A nanobody against the glutamine amidotransferase subunit of aminodeoxychorismate synthase

The target is the glutamine amidotransferase subunit of aminodeoxychorismate synthase from Bacteroidota. The site centers on a helix, a beta strand and the adjoining loops.

Target sequence: MRIAIIDNYDSFTYNLFHIVEQYCDNCIVMRNNHVDWDELDTCDRIIFSPGPGLPSEVKVMGEILNKYAGQKAILGVCLGMQYIAEYYGARIYNLPEIIHGIPKVTLVTKPSEILFKNLPDTFNSGRYHSWAVSREQFPNCLSITSTDENEVIMSIRHKELDLCGVQFHPESIMTERGNLILKNWILA

Starting nanobody: EVQLVESGGGLVQPGGSLRLSCAASGFTSKNIKMGWFRQAPGQEREFVALINYDGSYIDYSDSAKGRFTISRDNAKNTVYLQMNSLKPEDTGVYFCAAKVTTTRGEYLILKTYWGQGTQVTVSS

The predicted pose of the binder on its target:
């Protein structure tokens, strides 16, 4: 199995890589402005990393989704989830307060979601974002799989394709069993 | 050519101890993590423990924490796993792994090298 991480110039990409290497023999990290399409084509799974800014500021993830949605398993983390959601027609909105470095509760709303296999129905997660995916006019092809206490979307899954995303950071020390969430995705 | 040779496996009673060794050769870089993975019959290979070159990074699976200790002797190019308080569920083939990270242009590339494995059996 080979995993590509598309690095959106995120300070946490190294932490994400360290978890992935525990469950994967072969991993390549590519910056979002230096994607090698021949190398990417050899990968079985793709992770969109967190990153600064808005989804609309990084166009390469759309090119990857155009080519590989339905062909490869794709996981979006933070910015990456927001991009997947927006790609399928969701709207992004600005939170009233920036969430920075404080553990917050995530509530599993779809118990069958493979990411949360062997996790409790509630867990603390690390969050570092000022934007979120809106519930208004949420695309029919996506399911919400977890939320926070205020019903902010914390994870999504495409109903038919192997595409999912999390708003929280599984690579953060503040995320209870974040290694297990990534393991569940890698080994699914 | 990278080579990993495990030793120290065997049969032990529950509550017992074993020390695994993995001798490594063929590395030219200090950007290497080494560790142990195990595989029970009919199961996928699972992470046990990992240590970087200078020991500043050490990680354990939940099942290993508090019972297993990984260590490394760089003069001998050898990594060790001290396994205490062994349980029947620790039974399996234990594989040494070397996780080598290199840069190729703008890319960071992980490649994993495996030993042949050593059998650990915990039964009364």
């Amino acid at each position: 199995m080979r995993i590509a991480i598309i690095d959106n110039y995120d300070s946490f990409t190294y932490n994400l890589f360290h978890i992935v290497e525990q469950y994967c023999d072969n991993c390549i990290v590519m910056r979002n402005n230096h994607v090698d399409w021949d190398e990417l084509d050899t990968c079985d799974r793709i992770i969109f990393s967190p990153g600064p800014g808005l989804p609309s500021e990084v166009k390469v993830m759309g090119e990857i989704l155009n080519k590989y949605a339905g062909q490869k398993a794709i996981l979006g983390v933070c910015l990456g989830m927001q991009y997947i959601a927006e790609y399928y027609g969701a709207r992004i909105y600005n939170l009233p307060e920036i969430i920075h470095g404080i553990p917050k509760v995530t509530l599993v709303t779809k118990p069958s979601e493979i990411l949360f296999k062997n996790l409790p129905d509630t867990f603390n997660s690390g969050r570092y974002h000022s934007w979120a995916v809106s519930r208004e006019q949420f695309p029919n092809c996506l399911s919400i799989t977890s939320t926070d206490e205020n019903e902010v979307i914390m994870s999504i899954r495409h109903k038919e394709l192997d595409l999912c995303g999390v708003q929280f950071h599984p690579e953060s020390i503040m995320t209870e069993r974040g290694n297990l969430i990534l393991k569940n995705w890698i080994l699914a | 050519e990278v080579q990993l040779v495990e030793s120290g496996g065997g049969l032990v009673q529950p509550g017992g101890s074993l020390r695994l060794s993995c001798a490594a050769s063929g590395f030219t870089s200090k950007n290497i993590k080494m560790g142990w993975f195990r595989q029970a019959p009919g199961q996928e290979r699972e992470f046990v423990a990992l240590i970087n070159y200078d020991g500043s990074y050490i990680d354990y699976s939940d099942s290993a924490k508090g019972r297993f200790t990984i260590s490394r002797d760089n003069a001998k190019n050898t990594v060790y796993l001290q396994m205490n308080s062994l349980k029947p569920e620790d039974t399996g083939v234990y594989f040494c792994a070397a996780k080598v990270t290199t840069t190729r242009g703008e890319y960071l590339i992980l490649k994993t090298y495996w030993g042949q494995g050593t059998q650990v059996t915990v039964s009364s």

The target's helix presents Phe17, His18, Glu21 and Gln22. A loop bearing Cys24 and Asp25 leads into the strand, Asn26 to Arg31, followed by His34 and Asp36.

All structures and outcomes here are computational estimates, and none has been measured. Numbering is sequential along each chain and follows no antibody scheme. Every replacement is in the nanobody, and each mutant is compared with the template, the best design up to that point.

1. What happens with Lys99 to Tyr and Thr112 to Lys together? In CDR3, Lys99 rests against target Glu21 and hydrogen-bonds to the target backbone at Glu21 and Cys24, while Thr112 packs against target Asp25 and bonds to its backbone. Result: The mutant scores far below the template. No reliable binding mode is predicted, and the effects of the two replacements cannot be separated here.

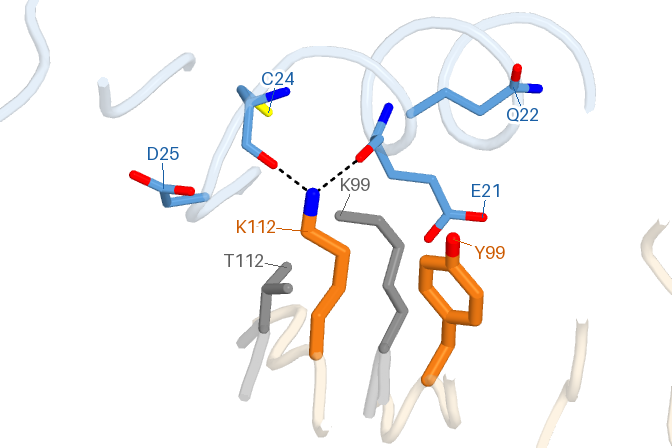
Lys99 to Tyr and Thr112 to Lys, with old side chains gray, new ones orange, and target Glu21, Gln22, Cys24 and Asp25 blue. These views use one predicted model apiece and draw its polar contacts as dashes; the description keeps to bonds found in a majority of the models.

2. How does Leu110 to Ile fare when paired with Lys111 to Tyr? Leu110 of CDR3 lies against target Phe17, Glu21 and Cys27 and shares a backbone hydrogen bond with the last, whereas Lys111 only grazes target Asp25. Result: The pair scores below the template, and its placement is uncertain. Altered branching at 110 or the ring at 111 could be responsible.

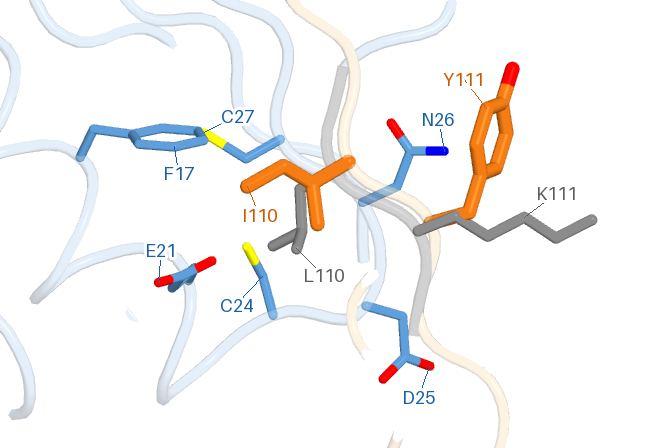
Leu110 to Ile and Lys111 to Tyr near target Phe17, Glu21, Asp25 and Cys27.

3. What does Lys99 to His do alone? The lysine reaches the target backbone at Glu21 and Cys24. Result: This mutant scores far below the template and cannot be placed with confidence. Histidine, shorter and mostly uncharged, probably cannot reproduce those hydrogen bonds.

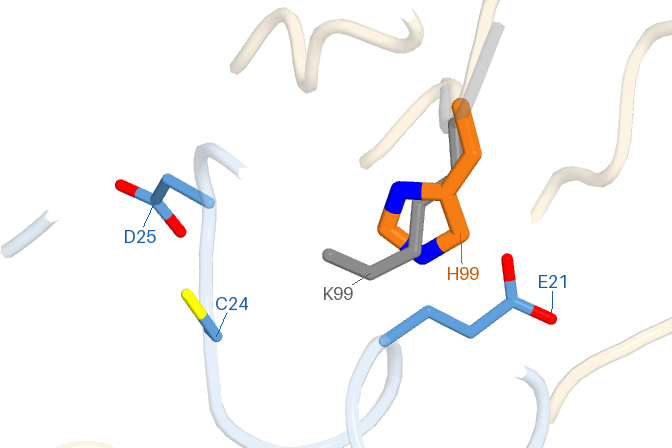
Lys99 to His, overlaid on the template's pose, with target Glu21, Cys24 and Asp25.

4. What follows from Tyr107 to Phe? This CDR3 ring sits against target Ile28, Met30 and Asp36. Result: The mutant scores about level with the template, so tyrosine stays. Phenylalanine keeps the Met30 and Asp36 contacts but loses Ile28, and nanobody Arg104 loses its salt bridge to target Glu39. The hydroxyl seems to add little here.

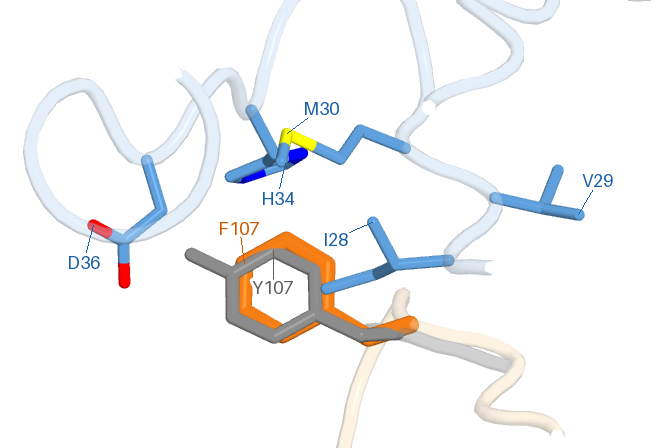
Tyr107 to Phe beside target Ile28, Met30, His34 and Asp36.

5. How does Glu106 to Asp compare? The glutamate, in CDR3, leans on target His34. Result: It scores above the template, and Asp106 is carried forward. The aspartate keeps that packing and adds a hydrogen bond to His34. Being one carbon shorter probably positions its carboxylate better against the imidazole.

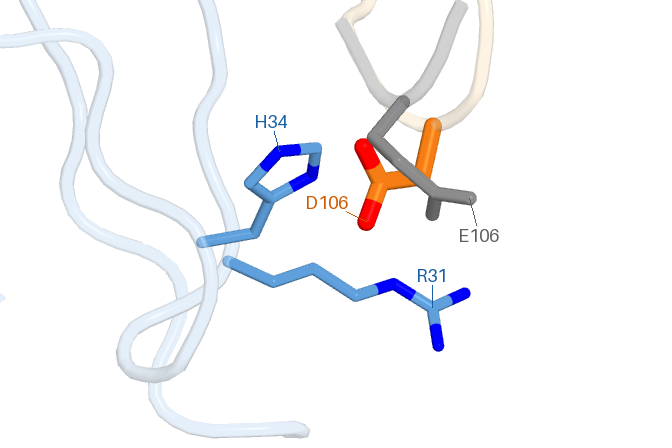
Glu106 to Asp with target Arg31 and His34.

6. What is the effect of Leu108 to Tyr? This CDR3 leucine contacts target Tyr14, Phe17 and Val29, and its backbone pairs with that of Val29. Result: The mutant scores below the template. Tyrosine retains only the Val29 interactions. The lost packing against the two aromatic rings may outweigh a new hydrogen bond from nanobody Tyr107 to target Asp36.

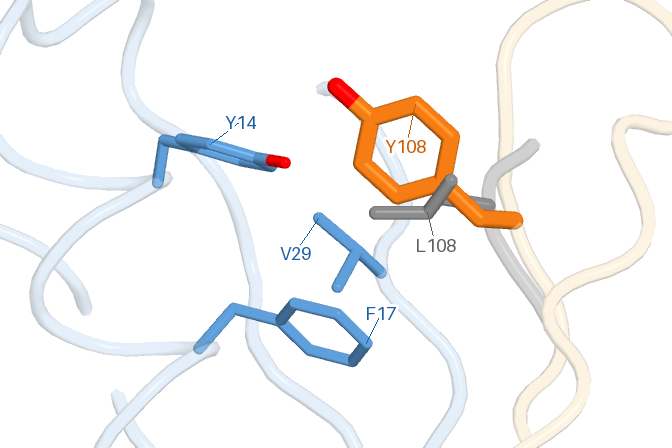
Leu108 to Tyr among target Tyr14, Phe17 and Val29.

7. What about Thr112 to His? Threonine nestles against target Asp25 and hydrogen-bonds to its backbone through both main chain and side chain. Result: This design scores far below the template, with no dependable model of the complex. A ring probably fits poorly where a small hydroxyl-bearing side chain lets the two backbones meet.

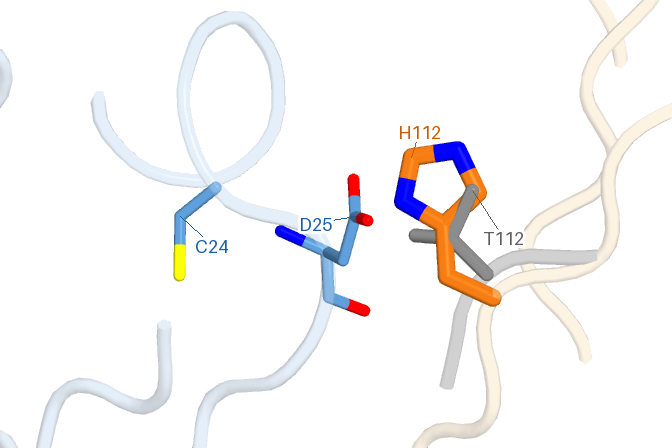
Thr112 to His, overlaid on the template's pose, with target Cys24 and Asp25.

8. How does Leu108 to Trp fare? The leucine touches target Tyr14, Phe17 and Val29. Result: The mutant scores about the same as the template, and leucine remains. Tryptophan loses Phe17 but keeps Tyr14 and both Val29 interactions, while nanobody Tyr107 gains a hydrogen bond to target Asp36. Retaining Tyr14 may explain why it is tolerated better than tyrosine, since size alone does not.

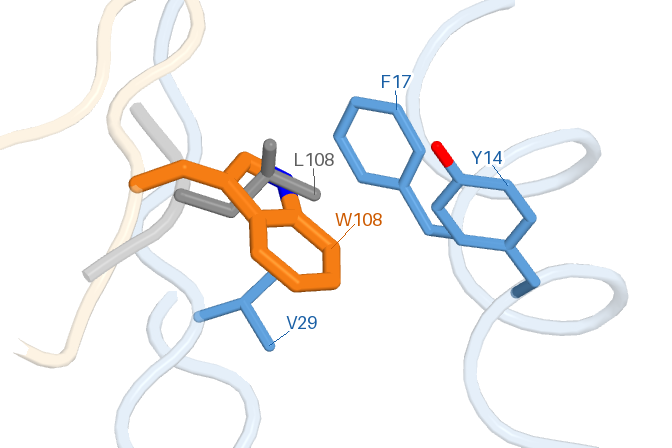
Leu108 to Trp among target Tyr14, Phe17 and Val29.

9. What does Lys99 to Val bring? The lysine packs against target Glu21 and donates hydrogen bonds to the target backbone at Glu21 and Cys24. Result: Valine scores far below the template and yields no trustworthy pose. Its short, nonpolar side chain cannot make these bonds, which likely accounts for the drop.

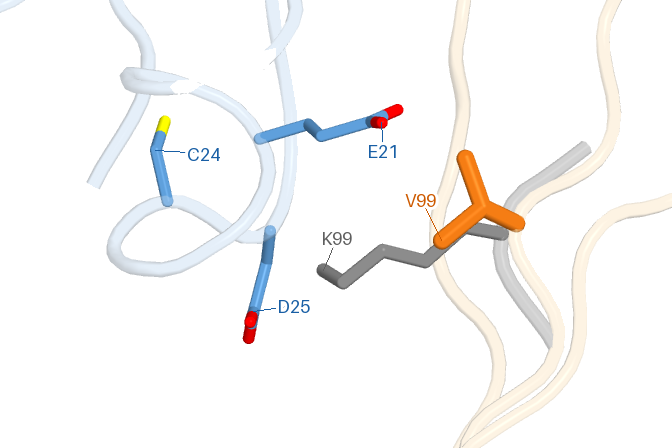
Lys99 to Val, overlaid on the template's pose, with target Glu21, Cys24 and Asp25.

10. And Lys99 to Asn? The same bonds to target Glu21 and Cys24 are involved. Result: The mutant scores far below the template, its binding mode unresolved. Asparagine can donate hydrogen bonds, so polarity alone appears insufficient. The position probably needs lysine's reach, its charge or both.

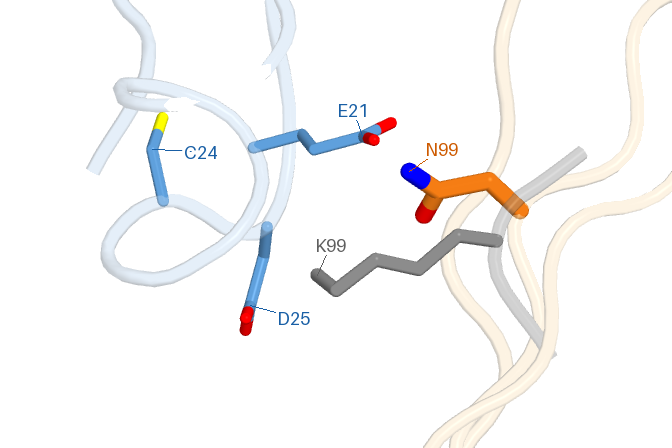
Lys99 to Asn, overlaid on the template's pose, with target Glu21, Cys24 and Asp25.

11. What happens with Lys111 to Asn? This lysine makes only glancing contact with target Asp25. Result: Scoring above the template, the mutant takes its place. Asn111 brushes target Asp25 and Asn26, and nanobody Lys99 stops packing against target Glu21. These contacts do not explain the gain.

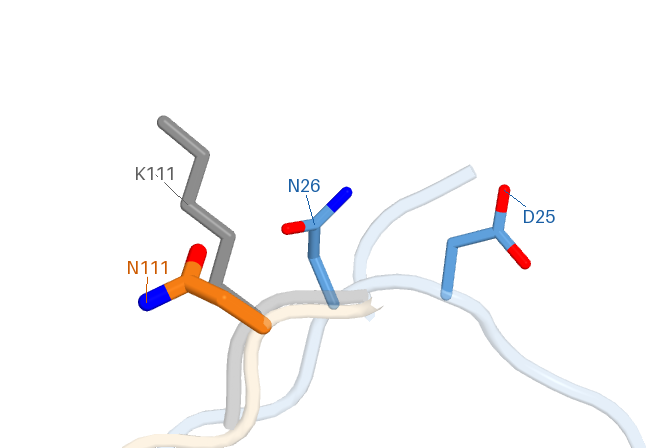
Lys111 to Asn beside target Asp25 and Asn26.

12. How does Tyr107 to Phe compare in this template? Tyrosine now lies against target Ile28, Met30, His34 and Asp36, and hydrogen-bonds to the backbone and side chain of His34. Result: It scores roughly even with the template and is not kept. Phenylalanine preserves the packing without those bonds, and nanobody Arg104 loses a salt bridge to target Asp36. The ring appears to matter more than the hydroxyl.

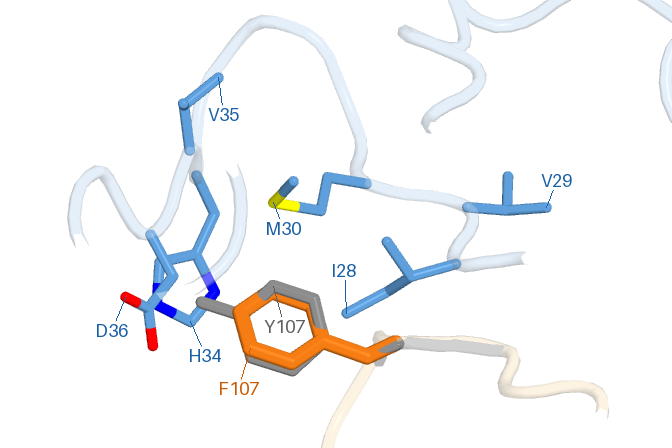
Tyr107 to Phe with target Ile28, Met30, His34 and Asp36.

13. What is the effect of Tyr57 to Glu? This CDR2 tyrosine skims target Glu21 and Gln22. Result: The mutant scores above the template, and Glu57 is retained. It lightly touches target Tyr14 and His18, while nanobody Asp59 moves its hydrogen bond from target Gln22 to His18. The benefit may be indirect, arising from that rearrangement.

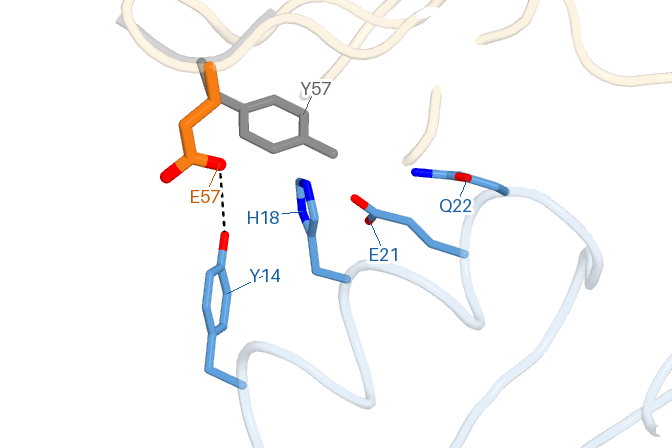
Tyr57 to Glu near target Tyr14, His18, Glu21 and Gln22.

14. What follows from Leu110 to Val? Leucine now sits among target Phe17, Glu21, Asp25 and Cys27. Result: This mutant scores far below the template. Valine keeps the backbone bond to Cys27 but packs only against Phe17. Nanobody Thr101 loses target Phe17, and nanobody Tyr107 trades its hydrogen bonds with target His34 for one with Asp36. Nanobody Val110 and Asn111 gain bonds to target Asn26, but these apparently cannot compensate for an underfilled space between helix and strand.

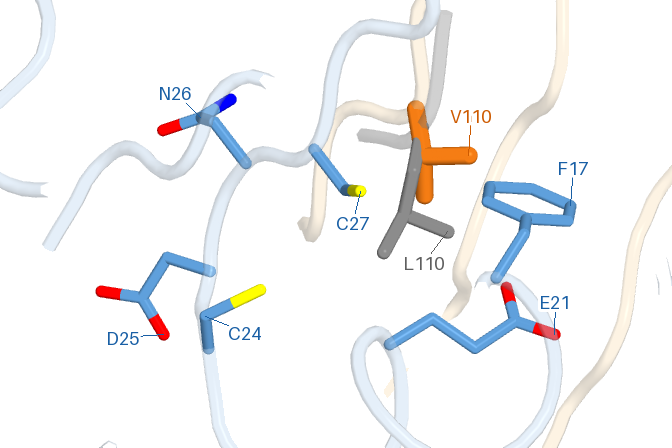
Leu110 to Val with target Phe17, Glu21, Asp25, Asn26 and Cys27.

15. How does Tyr107 to Asn fare? The tyrosine covers target Ile28, Met30, His34 and Asp36 and hydrogen-bonds to His34. Result: Asparagine scores below the template. It reaches only Ile28 and Met30, and nanobody Thr101 loses contact with target Phe17. Since phenylalanine is tolerated, the missing ring surface is the likely cause.

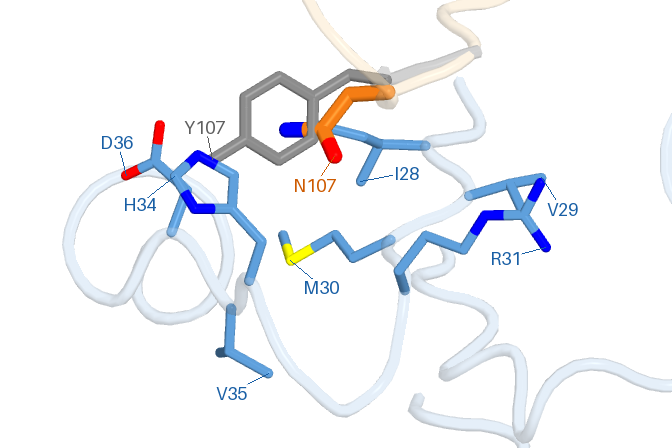
Tyr107 to Asn beside target Ile28, Met30, His34 and Asp36.

16. What does Ile109 to Val do? This CDR3 isoleucine rests on target Ile28. Result: The mutant scores below the template. Valine still meets Ile28, but hydrogen bonds disappear between nanobody Asp59 and target His18, and between nanobody Tyr107 and target His34. Isoleucine's extra carbon may help seat the loop.

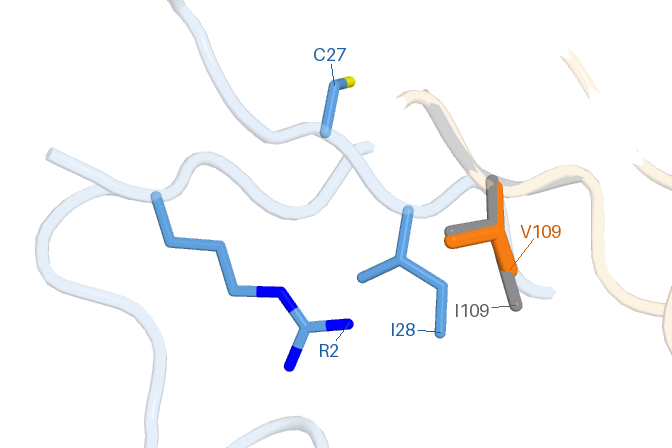
Ile109 to Val with target Arg2, Cys27 and Ile28.

17. What happens with Ile32 to Tyr and Met34 to Ile together? Neither CDR1 residue contacts the target consistently. Result: The pair scores above the template and is kept. The new residues also lack steady target contacts, and nanobody Asp59 now lies near the like charge of target Glu21, so the contacts do not explain the gain. Better internal support for the loops is possible, but neither replacement can be credited alone.

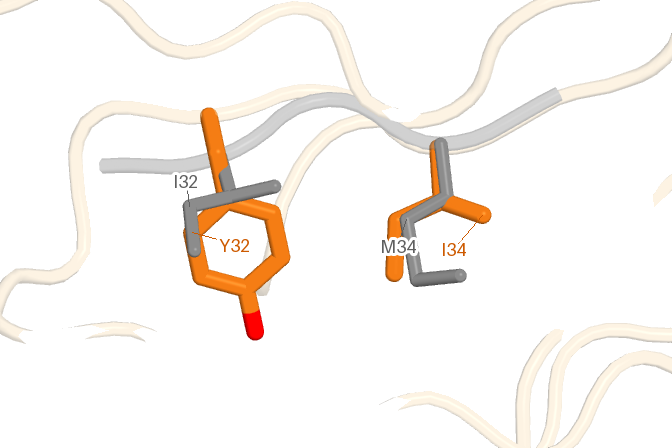
Ile32 to Tyr and Met34 to Ile, with no target residue close enough to draw.

This last mutant is the best design overall. It carries Ile32 to Tyr, Met34 to Ile, Tyr57 to Glu, Glu106 to Asp and Lys111 to Asn, scores far above the starting nanobody, and has a confidently predicted interface.

Final nanobody: EVQLVESGGGLVQPGGSLRLSCAASGFTSKNYKIGWFRQAPGQEREFVALINYDGSEIDYSDSAKGRFTISRDNAKNTVYLQMNSLKPEDTGVYFCAAKVTTTRGDYLILNTYWGQGTQVTVSS

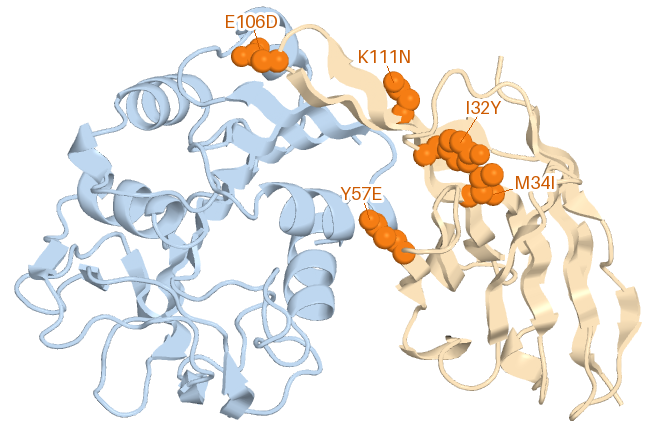
The final complex, with the target pale blue, the nanobody pale orange and side chains that differ from the start as orange spheres.

The predictions favor a CDR3 that runs along the target's strand, pairing backbones at target Asp25, Cys27 and Val29. Its polar anchors are the long, positive Lys99, which reaches the target backbone at Glu21 and Cys24, and the small Thr112 beside target Asp25. For packing, they favor Leu110 between helix and strand, Ile109 on target Ile28, leucine or tryptophan at 108, and tyrosine or phenylalanine at 107 over target Met30.

Around this core, the favored nanobody has Asp106 bonding to target His34, along with Asn111, Glu57 and the Tyr32 and Ile34 pair, whose roles are less clear. To preserve predicted binding, avoid histidine, valine or asparagine at 99, histidine at 112 and valine at 110. Tyrosine at 108, asparagine at 107, valine at 109 and the combination of Ile110 with Tyr111 carry smaller but clear predicted costs.